Mutating a nanobody against an IS200-like transposase domain

The target is a transposase IS200-like domain-containing protein from Candidatus Raymondbacteria bacterium RIFOXYD12_FULL_49_13. The site is a helical face of mixed charged and hydrophobic residues, together with the neighboring strands.

Target sequence: MIHYNIHSFENTKPFLITPLALMCCENLMKCHAEKKIVIHAFCLMPNHLHLCVDGVFEKTKSVVDRWKSFTTHESWKHGWKGKLWQERYLPKEINSEKGESEVMEYVLWNPERAGLVSIWKEWPYWAEPPYGKIGWRKTGEAVSGLAPIETKT

Starting nanobody (VHH): QVQLQESGGGLVQAGGSLRLSCAASGSDFIILGAGWYRQAPGKQRELVAHSTLRGITKYADSVKGRFTISRDNAKNTVYLQMNSLKPEDTAVYYCNAHVIYDDVDTGDYWGQGTQVTVSS

The predicted pose of the binder on its target:
Amino acid sequence: MIHYNIHSFENTKPFLITPLALMCCENLMKCHAEKKIVIHAFCLMPNHLHLCVDGVFEKTKSVVDRWKSFTTHESWKHGWKGKLWQERYLPKEINSEKGESEVMEYVLWNPERAGLVSIWKEWPYWAEPPYGKIGWRKTGEAVSGLAPIETKT
Amino acid sequence: QVQLQESGGGLVQAGGSLRLSCAASGSDFIILGAGWYRQAPGKQRELVAHSTLRGITKYADSVKGRFTISRDNAKNTVYLQMNSLKPEDTAVYYCNAHVIYDDVDTGDYWGQGTQVTVSS
Repeated sequence: MIHYNIHSFENTKPFLITPLALMCCENLMKCHAEKKIVIHAFCLMPNHLHLCVDGVFEKTKSVVDRWKSFTTHESWKHGWKGKLWQERYLPKEINSEKGESEVMEYVLWNPERAGLVSIWKEWPYWAEPPYGKIGWRKTGEAVSGLAPIETKT
Repeated sequence: QVQLQESGGGLVQAGGSLRLSCAASGSDFIILGAGWYRQAPGKQRELVAHSTLRGITKYADSVKGRFTISRDNAKNTVYLQMNSLKPEDTAVYYCNAHVIYDDVDTGDYWGQGTQVTVSS
């Protein structure tokens, strides 16, 4: 498993813009559904993305780079200007099931650790795609305590 | 970088108790998971107890009900309370910690081990 930490350009907070954050999250779900990349979990913070994917850095880097480019272009439709992401990002390879589980727990806990919500499930911008758990959608037992963001386009 | 230092090992009579401590030191880090492993002479290293970030514990069947793992996050210290000790618990006990720092970079660290000897 690879854990990516991908920061916004200059650590700005583009993901406080609800339509922009939802675009990024929905496109990650699309990449997973189309099998371009197998996503174990992600959490989109106000200024960075934690992304856990199956595979190795060499095989997943090009998909992540294309996703960064695509979401940058789409962000301009939501009022963002210029670069969305830092060019460089910090990948880490995790080589055990126990280590993978522990990193994914940390990734999903991030909004609670940062004090954005009292309970991490209250944060909208997280998912565990293999289990159909999606923080910004009302289907299933997703997030309690936050007003759901409607995904109607 | 993180360093792990075990303490609390030694010689004890069967039926006795020991408390192992593992102090983690280093730059800013978060312990994601930590545990105790043991290795007796001529045997493979085996898991004794493990605790996750959110406090979920797992124990080897041979120690359930006798050993308790706990964590003090303020001190970055992991404990193993060992009660009702048996001669078959004799081993070198190793602390293991899986940590994260810089919000992405992870490491898996081991202590040097502490000897536990249980005499009959």

Numbering is sequential along each chain, with no antibody scheme, and all mutations are in the binder. Every structure and effect here comes from a structure prediction model, so real binding may differ.

1. G33P+I100L+V104P changes CDR1 and CDR3 of the starting design, the first baseline. G33 grazes target E102, I100 rests on target Y106, and V104 lies against target H3, N5 and L90. The variant is predicted to bind much worse and is dropped. The model cannot place it reliably. Two prolines may distort the loops, but no single mutation can be blamed.

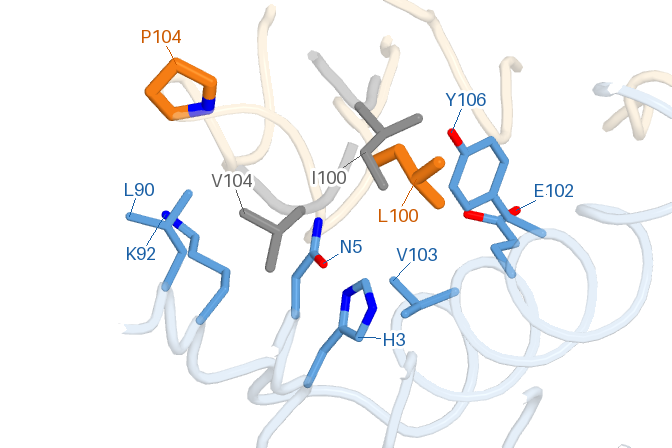
I100L and V104P are overlaid on the baseline pose, with old side chains gray, new ones orange, and target residues including H3, N5 and Y106 blue. Each close-up shows one of several predicted models, with close polar atoms joined by dashes; the text counts only contacts that most of the models share.

2. In L32F+L53G+D102P, the outgoing L32 touches target E102, V103 and Y106, L53 in CDR2 covers target Y106 and W109, and D102 just reaches target N5. The predicted effect is strongly negative, so the baseline stays. No dependable pose emerges. Plausibly phenylalanine crowds the helix while glycine uncovers the aromatic pair, though the proline could also matter.

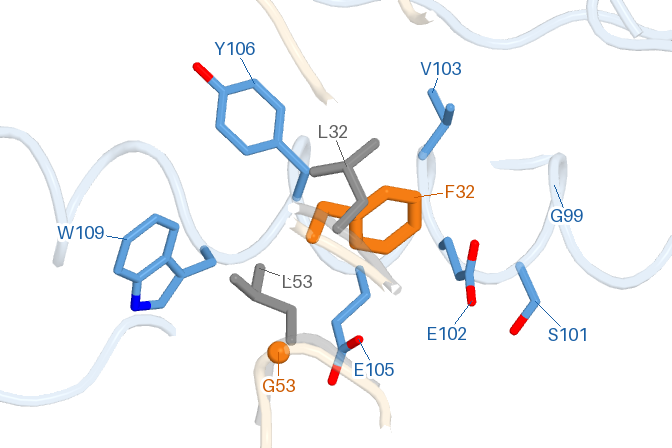
L32F and L53G are overlaid on the baseline pose near target E102, Y106 and W109.

3. H98F+D103Y+V104D lies entirely in CDR3. H98 sits on target G99 and hydrogen-bonds to target E102, D103 hydrogen-bonds to target N5, H48, H50 and Y106, and V104 contacts target H3, N5 and L90. This variant is predicted to bind much better and becomes the baseline. F98 lies against target G99 and E102, D104 touches target H3 and hydrogen-bonds to target N5, and Y103 only brushes target K92. Target K98 loses its contact with binder H50 but gains a hydrogen bond to binder N96. A phenyl ring may suit the flat patch a glycine leaves on a helix, though the credit cannot be divided. The old D103 hydrogen bonds appear dispensable in this combination.

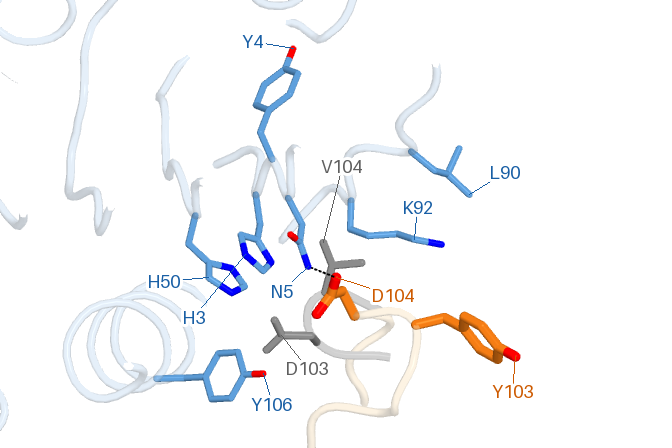
V104D and D103Y are shown with target H3, N5, H50 and K92.

4. L32R+G33N+Y103Q replaces the leucine on target E102, V103 and Y106, plus two residues that skim target E102 and K92, respectively. By the model, the result is far less likely to bind, and it is discarded. With no trustworthy pose, one guess is that larger polar side chains at 32 and 33 do not fit against the helix.

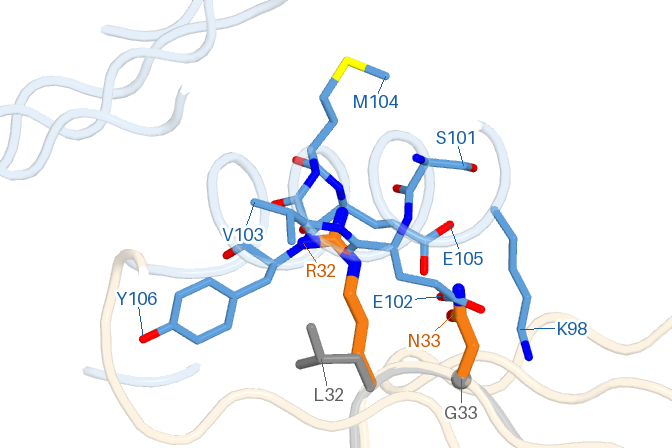
L32R and G33N are overlaid on the baseline pose beside target E102, V103 and Y106.

5. L32V+L53I+I56H alters that same leucine, L53 on target Y106 and W109, and I56, which hardly reaches target E105. The mutations are predicted to stabilize the complex, and all are kept. V32 contacts target E102, E105 and Y106, I53 contacts target E105 and W109, and H56 hydrogen-bonds to target E105. Binder I30 also gains target W109, while binder R54 gains target L108 and a salt bridge to target E128. The beta-branched side chains may let both loops settle more snugly.

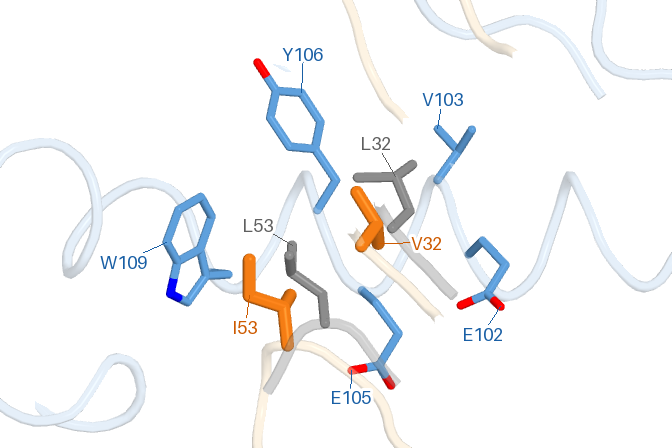
L32V and L53I are shown with target E102, E105, Y106 and W109.

6. V32L+I53L+D104V restores three starting residues. V32 and I53 hold the helix contacts just described, and D104 touches target H3 and now hydrogen-bonds to both target N5 and Y106. The predicted effect is large and negative, leaving the baseline in place. The model finds no convincing pose. Valine cannot make the aspartate's side-chain hydrogen bonds, which may contribute.

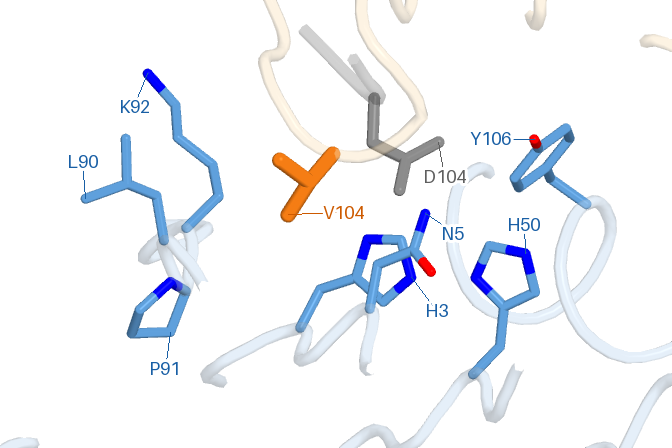
D104V is shown with target H3, N5 and Y106.

7. V32L alone lengthens the side chain lying on target E102, E105 and Y106. It is predicted to bind worse, so valine stays. Leucine reaches target V103 instead of E105, binder I30 loses target W109, and binder D104 loses its hydrogen bond to target Y106. This isolates a preference for valine, probably because the extra bulk shifts the binder's seating.

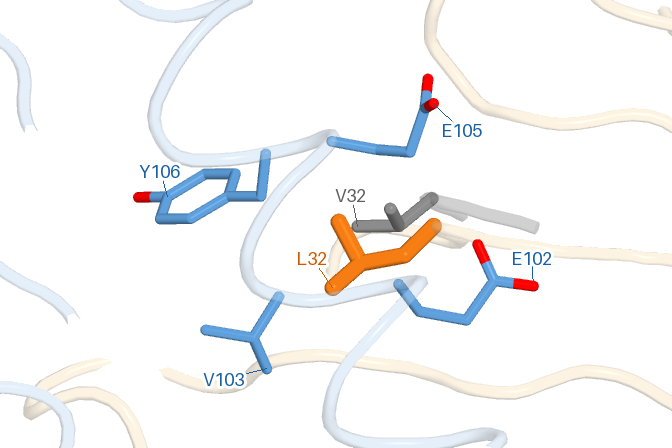
V32L is shown with target E102, V103, E105 and Y106.

8. I53L+R54G+Y103D changes I53 on target E105 and W109, Y103 at the edge of target K92, and R54, which lies along target E105, L108, W109 and W120 and forms salt bridges with target E105 and E128. The model rates this variant less likely to bind, and it is not kept. G54 merely grazes target W109, L53 trades target E105 for Y106, and D103 stays peripheral. Binder H56 also loses its bond to target E105. Losing arginine's packing and charge is the likeliest cost, despite a new backbone hydrogen bond from binder G33 to target E102.

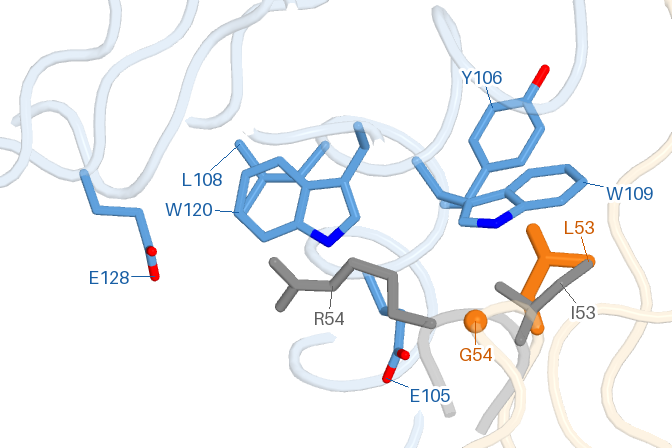
R54G and I53L are shown with target E105, W109, W120 and E128.

9. I53F+R54K+D108G changes the same CDR2 pair around target E105 and W109, along with D108, which forms a salt bridge with target K98. The set is predicted to destabilize the complex greatly and is dropped. There is no reliable pose to inspect. Lysine keeps the charge but lacks arginine's flat guanidinium group, although the bulky F53 or the missing acid could equally be responsible.

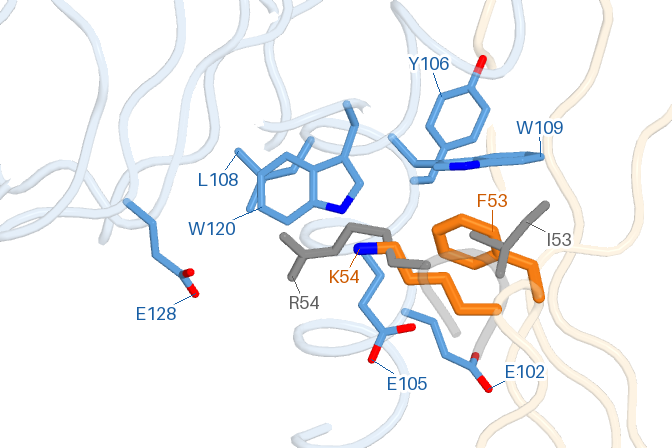
R54K and I53F are shown with target E105, W109, W120 and E128.

10. N96M+F98I+I100Q replaces a hydrogen bond partner of target K98, the ring on target G99, E102 and V103, and the isoleucine on target Y106. Predicted binding is much worse, and the baseline holds. The model cannot settle on a placement, perhaps because CDR3 gives up a polar contact and two hydrophobic fits at once.

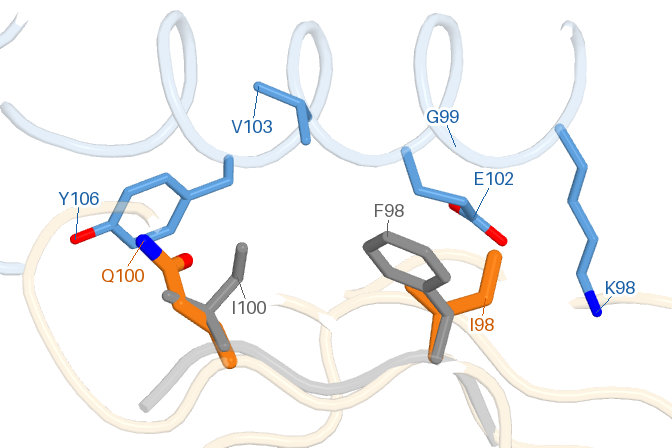
F98I and I100Q are overlaid on the baseline pose near target G99, V103 and Y106.

11. G55R adds a side chain at a CDR2 position with no consistent target contact. The predicted effect is positive, and R55 joins the baseline. It forms a salt bridge with target E112, so the gain probably comes from reaching a free acid while the other contacts persist.

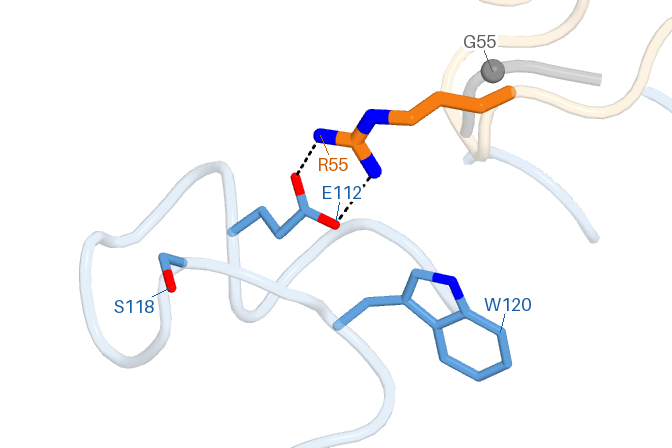
G55R is shown with target E112, S118 and W120.

12. V32P+D104H+D108L changes V32 on target E102, E105 and Y106, D104 with its hydrogen bonds to target N5 and Y106, and D108, the partner of target K98. Binding becomes far less likely, by the model, so none is kept. No credible pose results. Removing two acids may cost their polar contacts, and proline may strain CDR1.

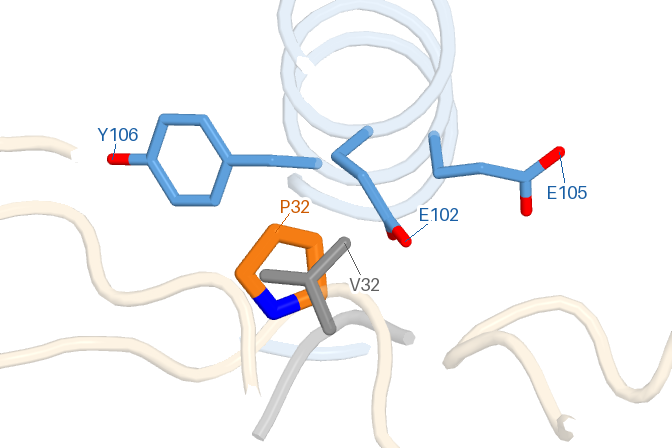
V32P is shown with target E102, E105 and Y106.

13. V32L+I53L+R54G changes three residues that all touch target E105, with V32 also on target Y106, I53 on target W109, and R54 reaching target W120 and E128. The variant is predicted to bind much worse and is set aside. The leucines resume their starting contacts, and G54 offers only a backbone hydrogen bond to target E105. Binder R55 loses its salt bridge to target E112, suggesting that it relies on its neighbors for positioning.

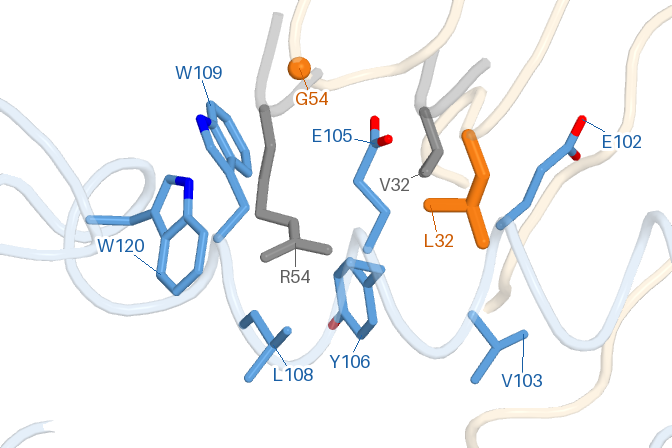
R54G and V32L are shown with target E105, Y106, W109 and W120.

14. In T52N+N96W+F98Y, the outgoing T52 hydrogen-bonds to target E105, N96 hydrogen-bonds to target K98, and F98 covers target G99, E102 and V103. These mutations are predicted to destabilize the complex severely, and the baseline is unchanged. N52 and Y98 keep their predecessors' contacts, W96 lies on target K98 and E102, and binder Y37 gains a hydrogen bond to target K98. These local contacts do not explain so large a drop. Binder H56 and D104 lose hydrogen bonds to target E105 and Y106, respectively, so added bulk may be disturbing the wider interface.

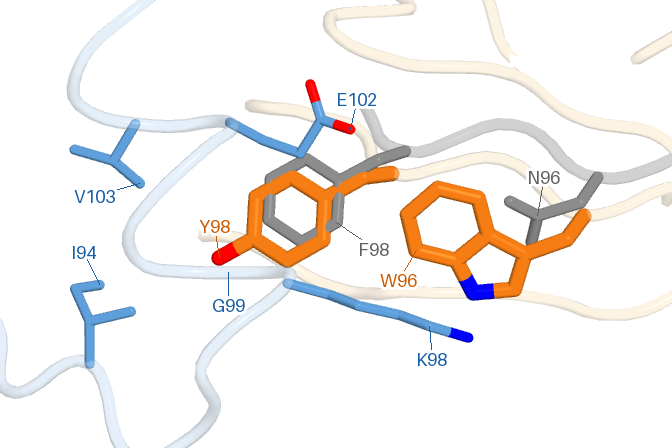
F98Y and N96W are shown with target K98, G99, E102 and V103.

15. R54E+D105S+D108A changes three salt-bridging residues: R54 pairs with target E105 and E128, D105 with target K92, and D108 with target K98. The predicted effect is strongly negative, and the variant is dropped. Its placement is too uncertain to read, but E54 would presumably be repelled by the target's acids while both lysines lose their charged partners.

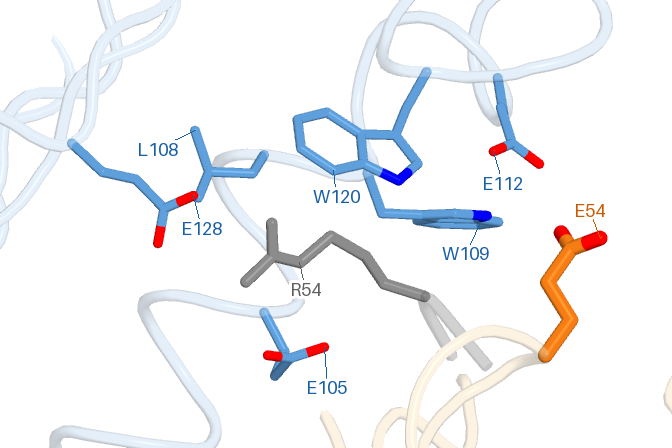
R54E is overlaid on the baseline pose near target E105, E112 and E128.

The best design is variant 11, which carries L32V+L53I+G55R+I56H+H98F+D103Y+V104D. It is predicted to bind much better than the start, with a confidently modelled interface.

Final sequence: QVQLQESGGGLVQAGGSLRLSCAASGSDFIIVGAGWYRQAPGKQRELVAHSTIRRHTKYADSVKGRFTISRDNAKNTVYLQMNSLKPEDTAVYYCNAFVIYDYDDTGDYWGQGTQVTVSS

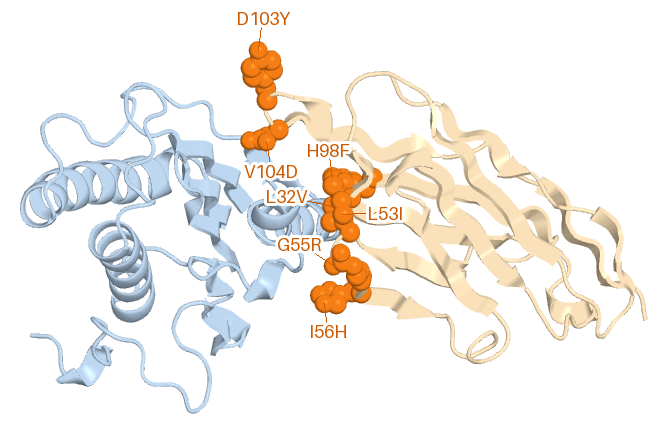
The whole final complex is shown with the target pale blue, the binder pale orange, and side chains that differ from the start as orange spheres.

The predictions favor closely fitted hydrophobic side chains along the target helix: valine rather than leucine at binder position 32, isoleucine at 30, 53 and 100, and phenylalanine at 98. In CDR2 they favor arginines at 54 and 55, facing target E105, E128 and E112, with binder T52 and H56 hydrogen-bonding to target E105. In CDR3 the favored charge is the opposite, with acids at 105 and 108 for target K92 and K98, and an aspartate at 104 for target N5 and Y106.

Only the preferences at 32 and 55 rest on single mutations, and the rest are inferred from contacts and combinations. With that caveat, the predictions argue against prolines in the contact loops, extra bulk at 32 or around 96 and 98, replacing R54, and removing the CDR3 acids that pair with the target's lysines.